A proline on a strand, near a helix bearing both greasy and acidic side chains, marked the binding site on Trafficking protein particle complex subunit 2-like protein from Endopterygota. The binder was an 81-residue helical minibinder. Each step compared one edit with the parent, meaning the best design up to that point. All structures and binding effects described here were inferred by computation, not observed in experiments.

Target sequence: MAFCIAVIGKDNAPLYLTTSDMEQELELQYHVNAALDVVEEKCLIGKGAPESKELYLGLLYSTENHKIYGFVTNTRVKFIVVIDSSNVALRENEVRAIFRNLHLLYTDAICNPFYIPGESLTSKKFDRAVQKLMSGTA

Starting binder: DNRVTRTLRSLHRRAKRTKSKRILRKILQTLRFFHTQGQMAVRKLNKMKMSKRIRRKLRERRRPIRLSRKIIKFVIRKLNN

The two are predicted to dock like this:
């Protein structure tokens, strides 16, 4: 189960952020921003890879309370998933599945002819699907 | 003070000291991230049923949003010098 999910645009503009705990929202915003610096570093190291390749970055870093994972799409949109460190049940293959499903949801959302690229993801359908993904019932 | 507010103050201090336009541009990117994220949070909260808890959350968001905007203006002016 994910604790926070963020979708970040090519220019690092936040397109979507949700959390299961509103009391920690500001702290989680901080961690998502810090994770973007790690994403940038990992992308520079891998600049020899194919340009359009999707990239699961794995664990970007962790804190006492959180583990932060990253994924970059072939269009340079970033997905950030934050897991509570106490969640010992979540394995790497489950994190990969969260990113795979999030990518499908994102693709569906941006294929809407009324969606303007670069704008916030405000679809209620998208938000409900992400909430389901966060709870682990997907 | 929440961590976002402390970070914003730290970025302001760094922006005042640095002569590097590259560092100023990175600071600006980070400031815009927090400003936009704060506005997104306020929009989400405004769609929820109003309660004492939601009003408190809205108040907590106002200061970081105002602070980030102030610092953005400072950084833009410094970049244009």
């Amino acid at each position: 189960m994910a604790f926070c999910i963020a979708v970040i645009g090519k220019d690092n503009a936040p397109l979507y952020l949700t959390t299961s705990d509103m009391e920690q929202e500001l702290e989680l915003q901080y961690h998502v921003n810090a994770a973007l610096d790690v994403v940038e570093e990992k992308c520079l190291i891998g600049k020899g890879a194919p340009e359009s390749k999707e990239l699961y970055l794995g664990l970007l870093y962790s804190t006492e309370n959180h583990k932060i994972y990253g994924f970059v799409t072939n269009t340079r949109v970033k997905f950030i998933v934050v897991i509570d460190s106490s969640n010992v049940a979540l394995r790497e293959n489950e994190v990969r599945a969260i990113f795979r499903n999030l990518h499908l949801l994102y693709t569906d959302a941006i294929c809407n002819p009324f969606y303007i690229p670069g704008e916030s993801l405000t679809s209620k359908k998208f938000d409900r699907a992400v909430q389901k993904l966060m709870s682990g019932t997907a | 003070d929440n961590r976002v507010t402390r970070t914003l103050r730290s970025l302001h201090r760094r922006a005042k000291r640095t002569k590097s336009k590259r560092i100023l541009r990175k600071i600006l990117q980070t400031l815009r991230f927090f400003h936009t994220q704060g506005q997104m949070a306020v929009r989400k909260l405004n769609k929820m049923k109003m309660s004492k808890r939601i009003r408190r959350k809205l108040r907590e968001r106002r200061r970081p949003i105002r602070l980030s905007r102030k610092i953005i203006k400072f950084v833009i002016r410094k970049l244009n010098n």

In the starting model, the binder's first helix met target Leu26, Glu27 and Tyr30. Its second helix lay across the strand residues around target Pro14 and the neighbouring helix, while its third reached target Met22, Glu23, Glu25 and Leu26.

## Step 1: Thr7Phe

Thr7, on the binder's first helix, rested against target Tyr30. The Thr7Phe variant was predicted to bind the target worse and was dropped. It could not be placed reliably on the target, so its contacts were unknown. A phenyl ring may have been too large for the space threonine occupied.

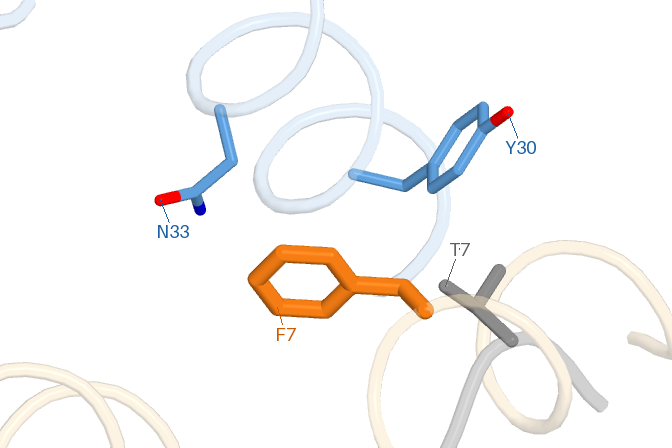
Thr7Phe beside target Tyr30 and Asn33, with the old side chain in gray, the new one in orange and target residues in blue. Only one of the repeated predictions is pictured each time, with dashes for its possible hydrogen bonds; the text follows the consensus of the predictions, so the two can differ.

## Step 2: Lys44Thr

Binder Lys44 reached from the second helix to hydrogen-bond with target Thr18. In our computational screen, Lys44Thr was predicted to weaken binding sharply, and the parent stayed. No dependable binding arrangement emerged. Threonine can also hydrogen-bond, but it was probably too short to reach the strand, and its branched side chain suits a helix less well.

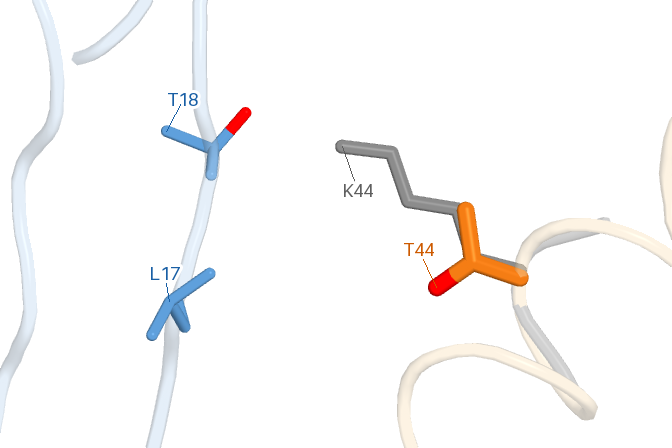
Lys44Thr, laid onto the parent's pose, with target Leu17 and Thr18.

## Step 3: Gln37Leu

Gln37, on the binder's second helix, sat among target Pro14, Leu17 and Gln29. Gln37Leu was likely a large improvement, and the variant became the parent. Leucine touched the same three residues. The gain therefore seemed to come from better-matched chemistry: a nonpolar side chain could cover the target's proline and leucine without the cost of taking a polar amide out of water.

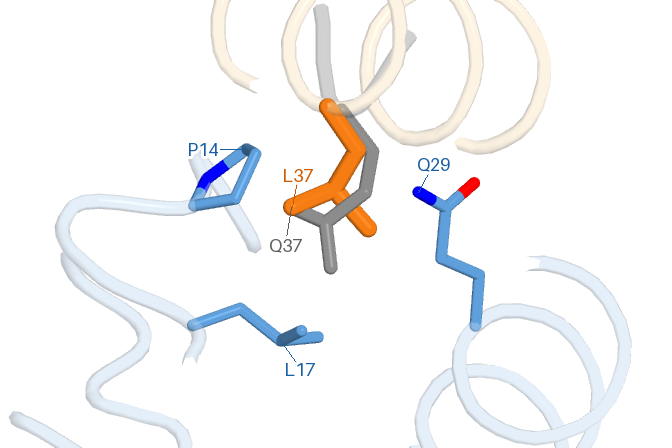
Gln37Leu among target Pro14, Leu17 and Gln29.

## Step 4: Leu37Asn

This edit replaced binder Leu37, which contacted target Pro14, Leu17 and Gln29, with asparagine. The takeaway for Leu37Asn was that predicted binding deteriorated greatly, so leucine stayed. The model gave no trustworthy complex. Asparagine is roughly leucine's shape but polar, which suggested that this patch needed hydrophobic character as well as a fit.

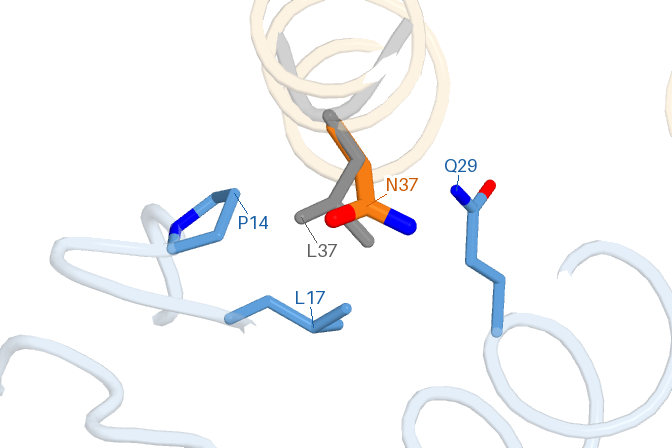
Leu37Asn with target Pro14, Leu17 and Gln29.

## Step 5: Asn2Gln

Asn2, in the loop at the binder's amino terminus, only grazed target Leu26. Asn2Gln on the target was a probable impairment, and a large one, so it was not kept. Glutamine found no lasting contact. Binder Arg3 gained a hydrogen bond to target His31 but stopped packing against Glu27, while binder Gln29 and Lys57 lost their packing against target Asp11 and Glu23, respectively. These scattered shifts did not readily explain so large an effect.

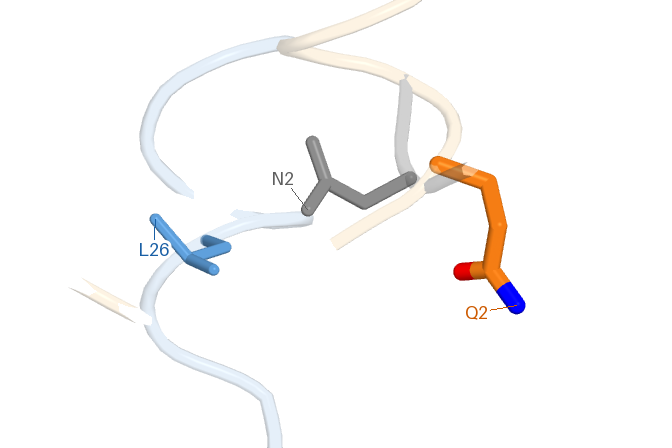
Asn2Gln near target Leu26.

## Step 6: Met48Tyr

Met48, in the loop between the binder's second and third helices, leaned on target Met22. The modelled complex with the Met48Tyr variant held about as tightly as that with the parent, which was retained. Tyrosine still lay against Met22, although binder Gln29 and Lys57 again lost their packing against target Asp11 and Glu23. The ring apparently covered the methionine about as well as the flexible chain had.

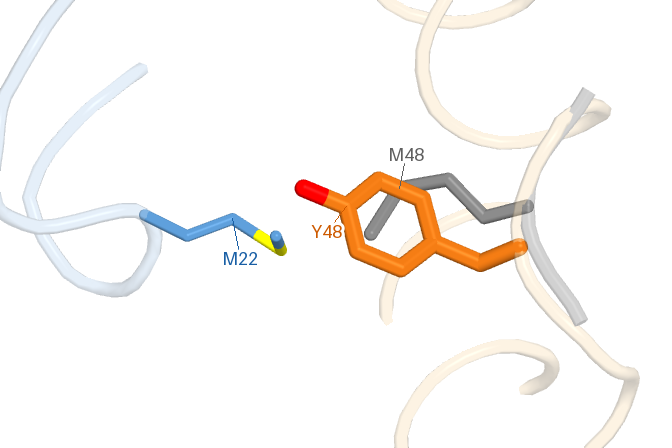
Met48Tyr beside target Met22.

## Step 7: Thr36Tyr

Thr36, on the binder's second helix, touched target Pro14. The Thr36Tyr variant was expected to bind the target far worse and was discarded. Tyrosine kept the proline contact, but binder Gln29 lost both its packing against target Asp11 and its hydrogen bond to that residue's backbone. The salt bridge from binder Arg56 to target Glu23 also disappeared. The bulky ring may have nudged the helix out of position.

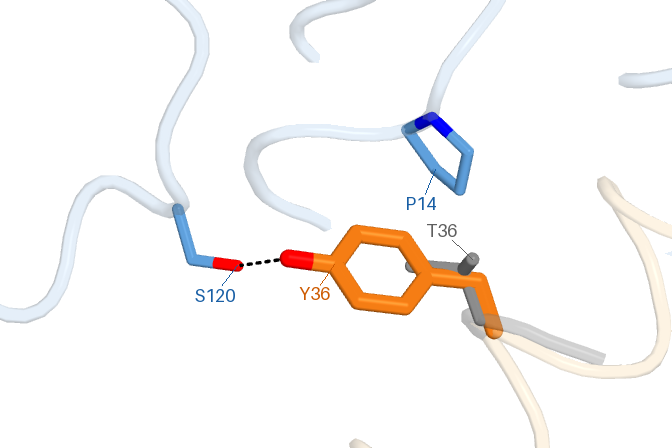
Thr36Tyr with target Pro14 and Ser120.

## Step 8: Phe34Ser

Binder Phe34 extended from the second helix onto Gln29, Tyr30 and Asn33 of the target helix. Our screen predicted that Phe34Ser would weaken binding severely, and the parent was unchanged. The variant had no convincing placement on the target. Small, polar serine presumably left bare much of the surface that the aromatic ring had covered.

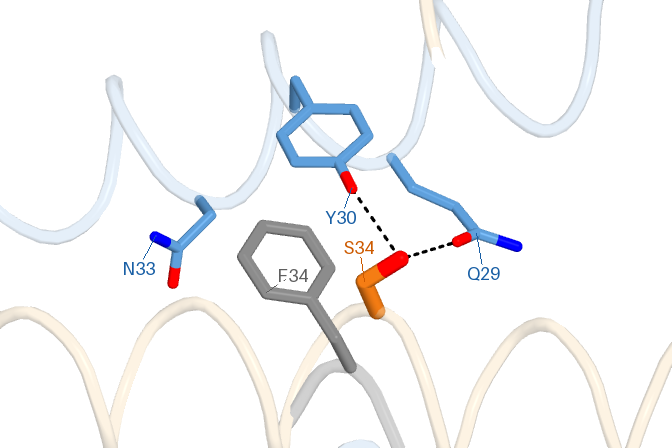
Phe34Ser facing target Gln29, Tyr30 and Asn33.

## Step 9: Met40Leu

Met40, on the binder's second helix, lay against target Pro14 and Tyr16. Met40Leu was likely a setback and was not carried forward. Leucine kept both contacts and added target Leu15, and binder Phe33 newly reached target Ile8. However, binder Lys26 lost its salt bridge to target Glu40, and binder Gln29 lost its hydrogen bond and packing with target Asp11. Branched leucine may have seated the helix differently, gaining nonpolar contact at the expense of polar links farther along.

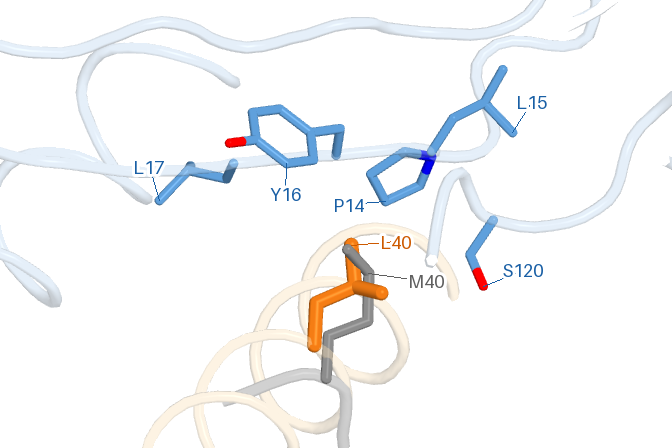
Met40Leu with target Pro14, Leu15, Tyr16, Leu17 and Ser120.

## Step 10: Arg56Leu

Arg56, on the binder's third helix, formed a salt bridge with target Glu23. For Arg56Leu, the takeaway was that computed binding held roughly steady, and the parent stayed. Leucine made no persistent target contact, and binder Lys57 stopped packing against Glu23. The bridge was probably dispensable because binder Arg53 and Lys57 also offered positive charge to that glutamate.

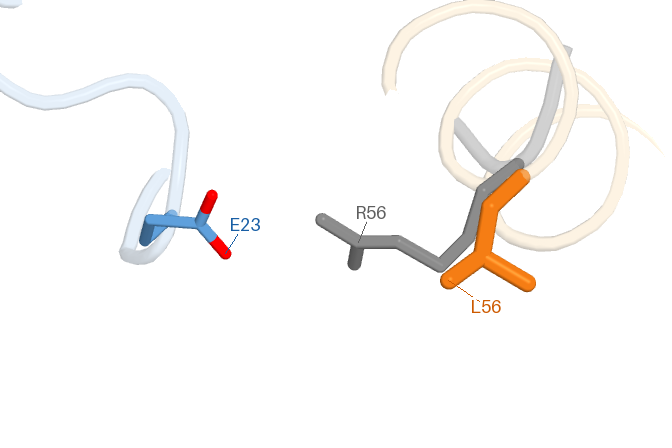
Arg56Leu near target Glu23.

## Step 11: Phe34Asn

Here asparagine replaced binder Phe34, the ring resting on target Gln29, Tyr30 and Asn33. On this target, Phe34Asn was a probable major impairment and was set aside. As with serine, no reliable complex was obtained. Together, the two edits suggested that hydrogen-bonding groups could not stand in for a broad nonpolar face, even opposite target residues with polar tips.

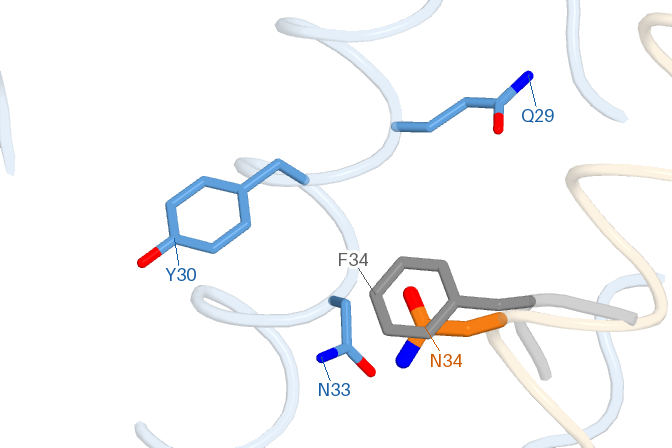
Phe34Asn facing target Gln29, Tyr30 and Asn33.

## Step 12: Leu37Glu

This edit put glutamate in place of binder Leu37, amid target Pro14, Leu17 and Gln29. The complex with the Leu37Glu variant was predicted to be much looser than that with the parent, so leucine remained. The binder's position on the target became uncertain. Burying a charge against proline and leucine is costly, and the result fitted the preference for a nonpolar residue implied by glutamine and asparagine.

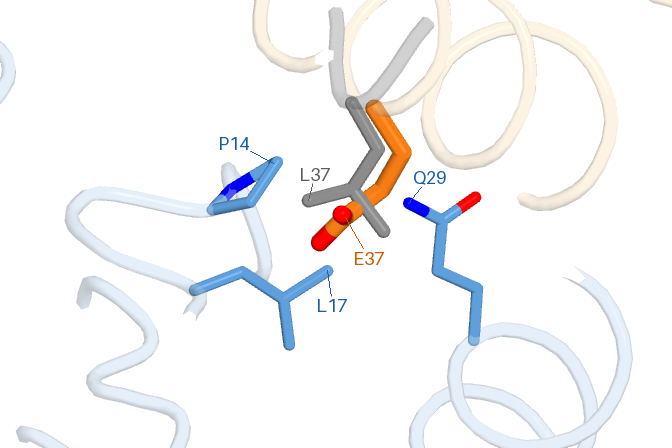
Leu37Glu among target Pro14, Leu17 and Gln29.

## Step 13: Ile54Met

Ile54, on the binder's third helix, made only glancing contact with target Met22. The Ile54Met variant brought no clear predicted gain or loss and was not adopted. Methionine did not settle against the target. Binder Arg56 lost its bridge to target Glu23, and binder Lys57 lost contact with target Met22. Position 54 seemed too peripheral for either side chain to contribute much.

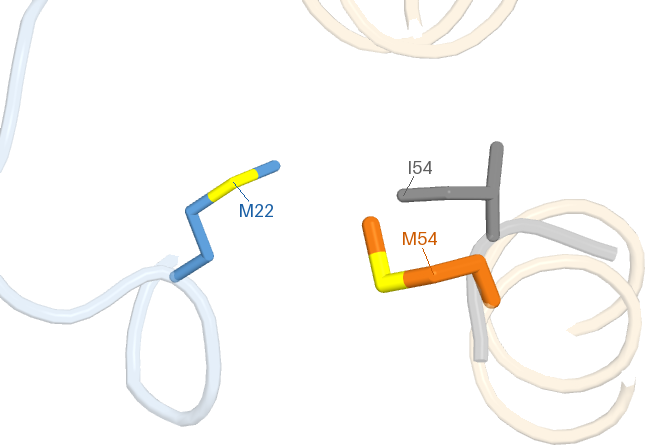
Ile54Met near target Met22.

## Step 14: Arg56Val

Valine replaced binder Arg56, one of the salt-bridge partners of target Glu23. In our screen, Arg56Val was predicted to leave binding essentially unchanged, and arginine was retained. Valine had no stable contact with the target, and the other contacts persisted. This agreed with the leucine result and supported the inference that this charge pair was redundant.

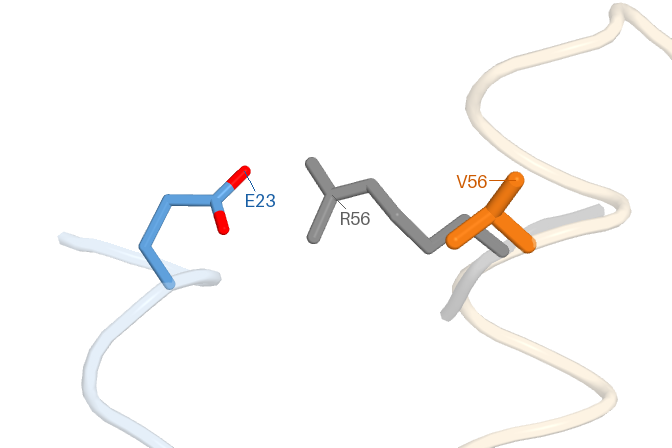
Arg56Val near target Glu23.

## Step 15: Met48Ile

This edit exchanged binder Met48, the loop residue lying on target Met22, for shorter, branched isoleucine. Met48Ile was likely a wash, and the parent stood. Isoleucine only brushed Met22, and binder Lys57 lost its packing against target Glu23. With methionine, tyrosine and isoleucine faring alike, the exact fit at this loop position appeared to matter little.

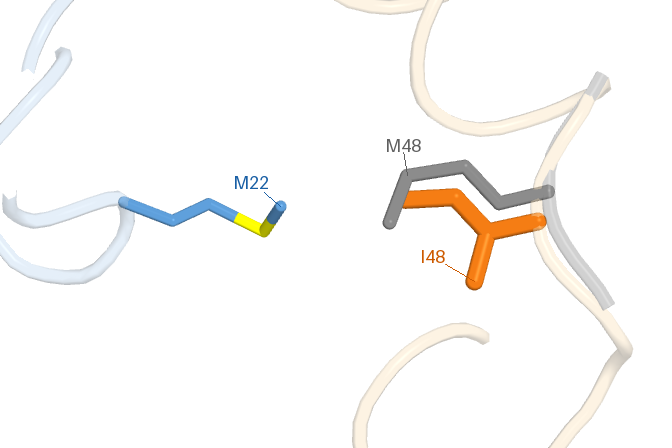
Met48Ile beside target Met22.

## Step 16: Lys57Leu

Lys57, on the binder's third helix, lay against target Met22 and Glu23 and formed a salt bridge with the latter. The takeaway for Lys57Leu was that predicted binding improved, and the variant became the parent. Leucine gave up the Glu23 interactions and kept the contact with Met22. A hydrocarbon side chain probably suited that methionine better, while binder Arg53 and Arg56 still paired with the glutamate.

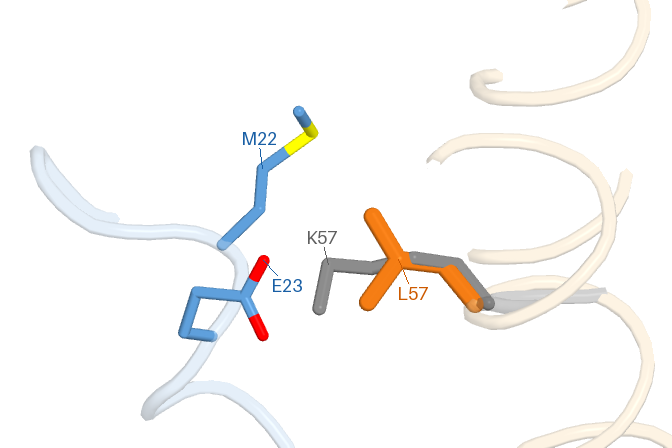
Lys57Leu with target Met22 and Glu23.

## The resulting design

The best design overall was Gln37Leu/Lys57Leu. It was predicted to bind far better than the starting binder, and its interface was modelled with confidence.

Final binder: DNRVTRTLRSLHRRAKRTKSKRILRKILQTLRFFHTLGQMAVRKLNKMKMSKRIRRLLRERRRPIRLSRKIIKFVIRKLNN

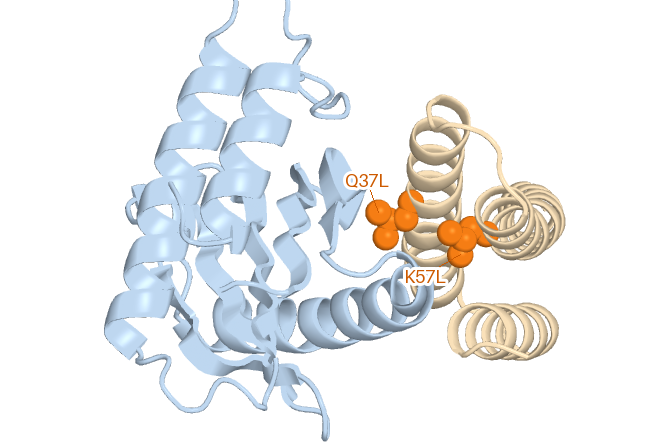
The whole final complex, with the target in pale blue, the binder in pale orange and the Gln37Leu/Lys57Leu side chains as orange spheres.

## What the target wanted from a binder

The predictions favored a nonpolar core on the binder's second helix: leucine at 37 against target Pro14 and Leu17, and phenylalanine at 34 against target Gln29, Tyr30 and Asn33. Binder Phe33 also spanned the strand and helix, although it was never edited. On the third helix, leucine was preferred to lysine at 57, beside target Met22.

Around that core, the predictions favored compact threonines at binder positions 7 and 36, flexible methionine at 40, and asparagine over glutamine at 2. They also favored the long lysine at 44, which in the final model hydrogen-bonded to the backbone of target Leu17. The bond from binder Gln29 to the backbone of target Asp11 vanished in two poorer variants, but its own contribution was not isolated. Basic binder residues paired with target Glu23, Glu25, Glu27 and Glu40, yet Glu23 could spare one of its partners. Binder positions 48, 54 and 56 tolerated the substitutions tried.

The edits to avoid, on these predictions, were polar or charged residues at binder position 37, small polar residues at 34, bulky rings at 7 or 36, and shorter, branched side chains at 40 or 44.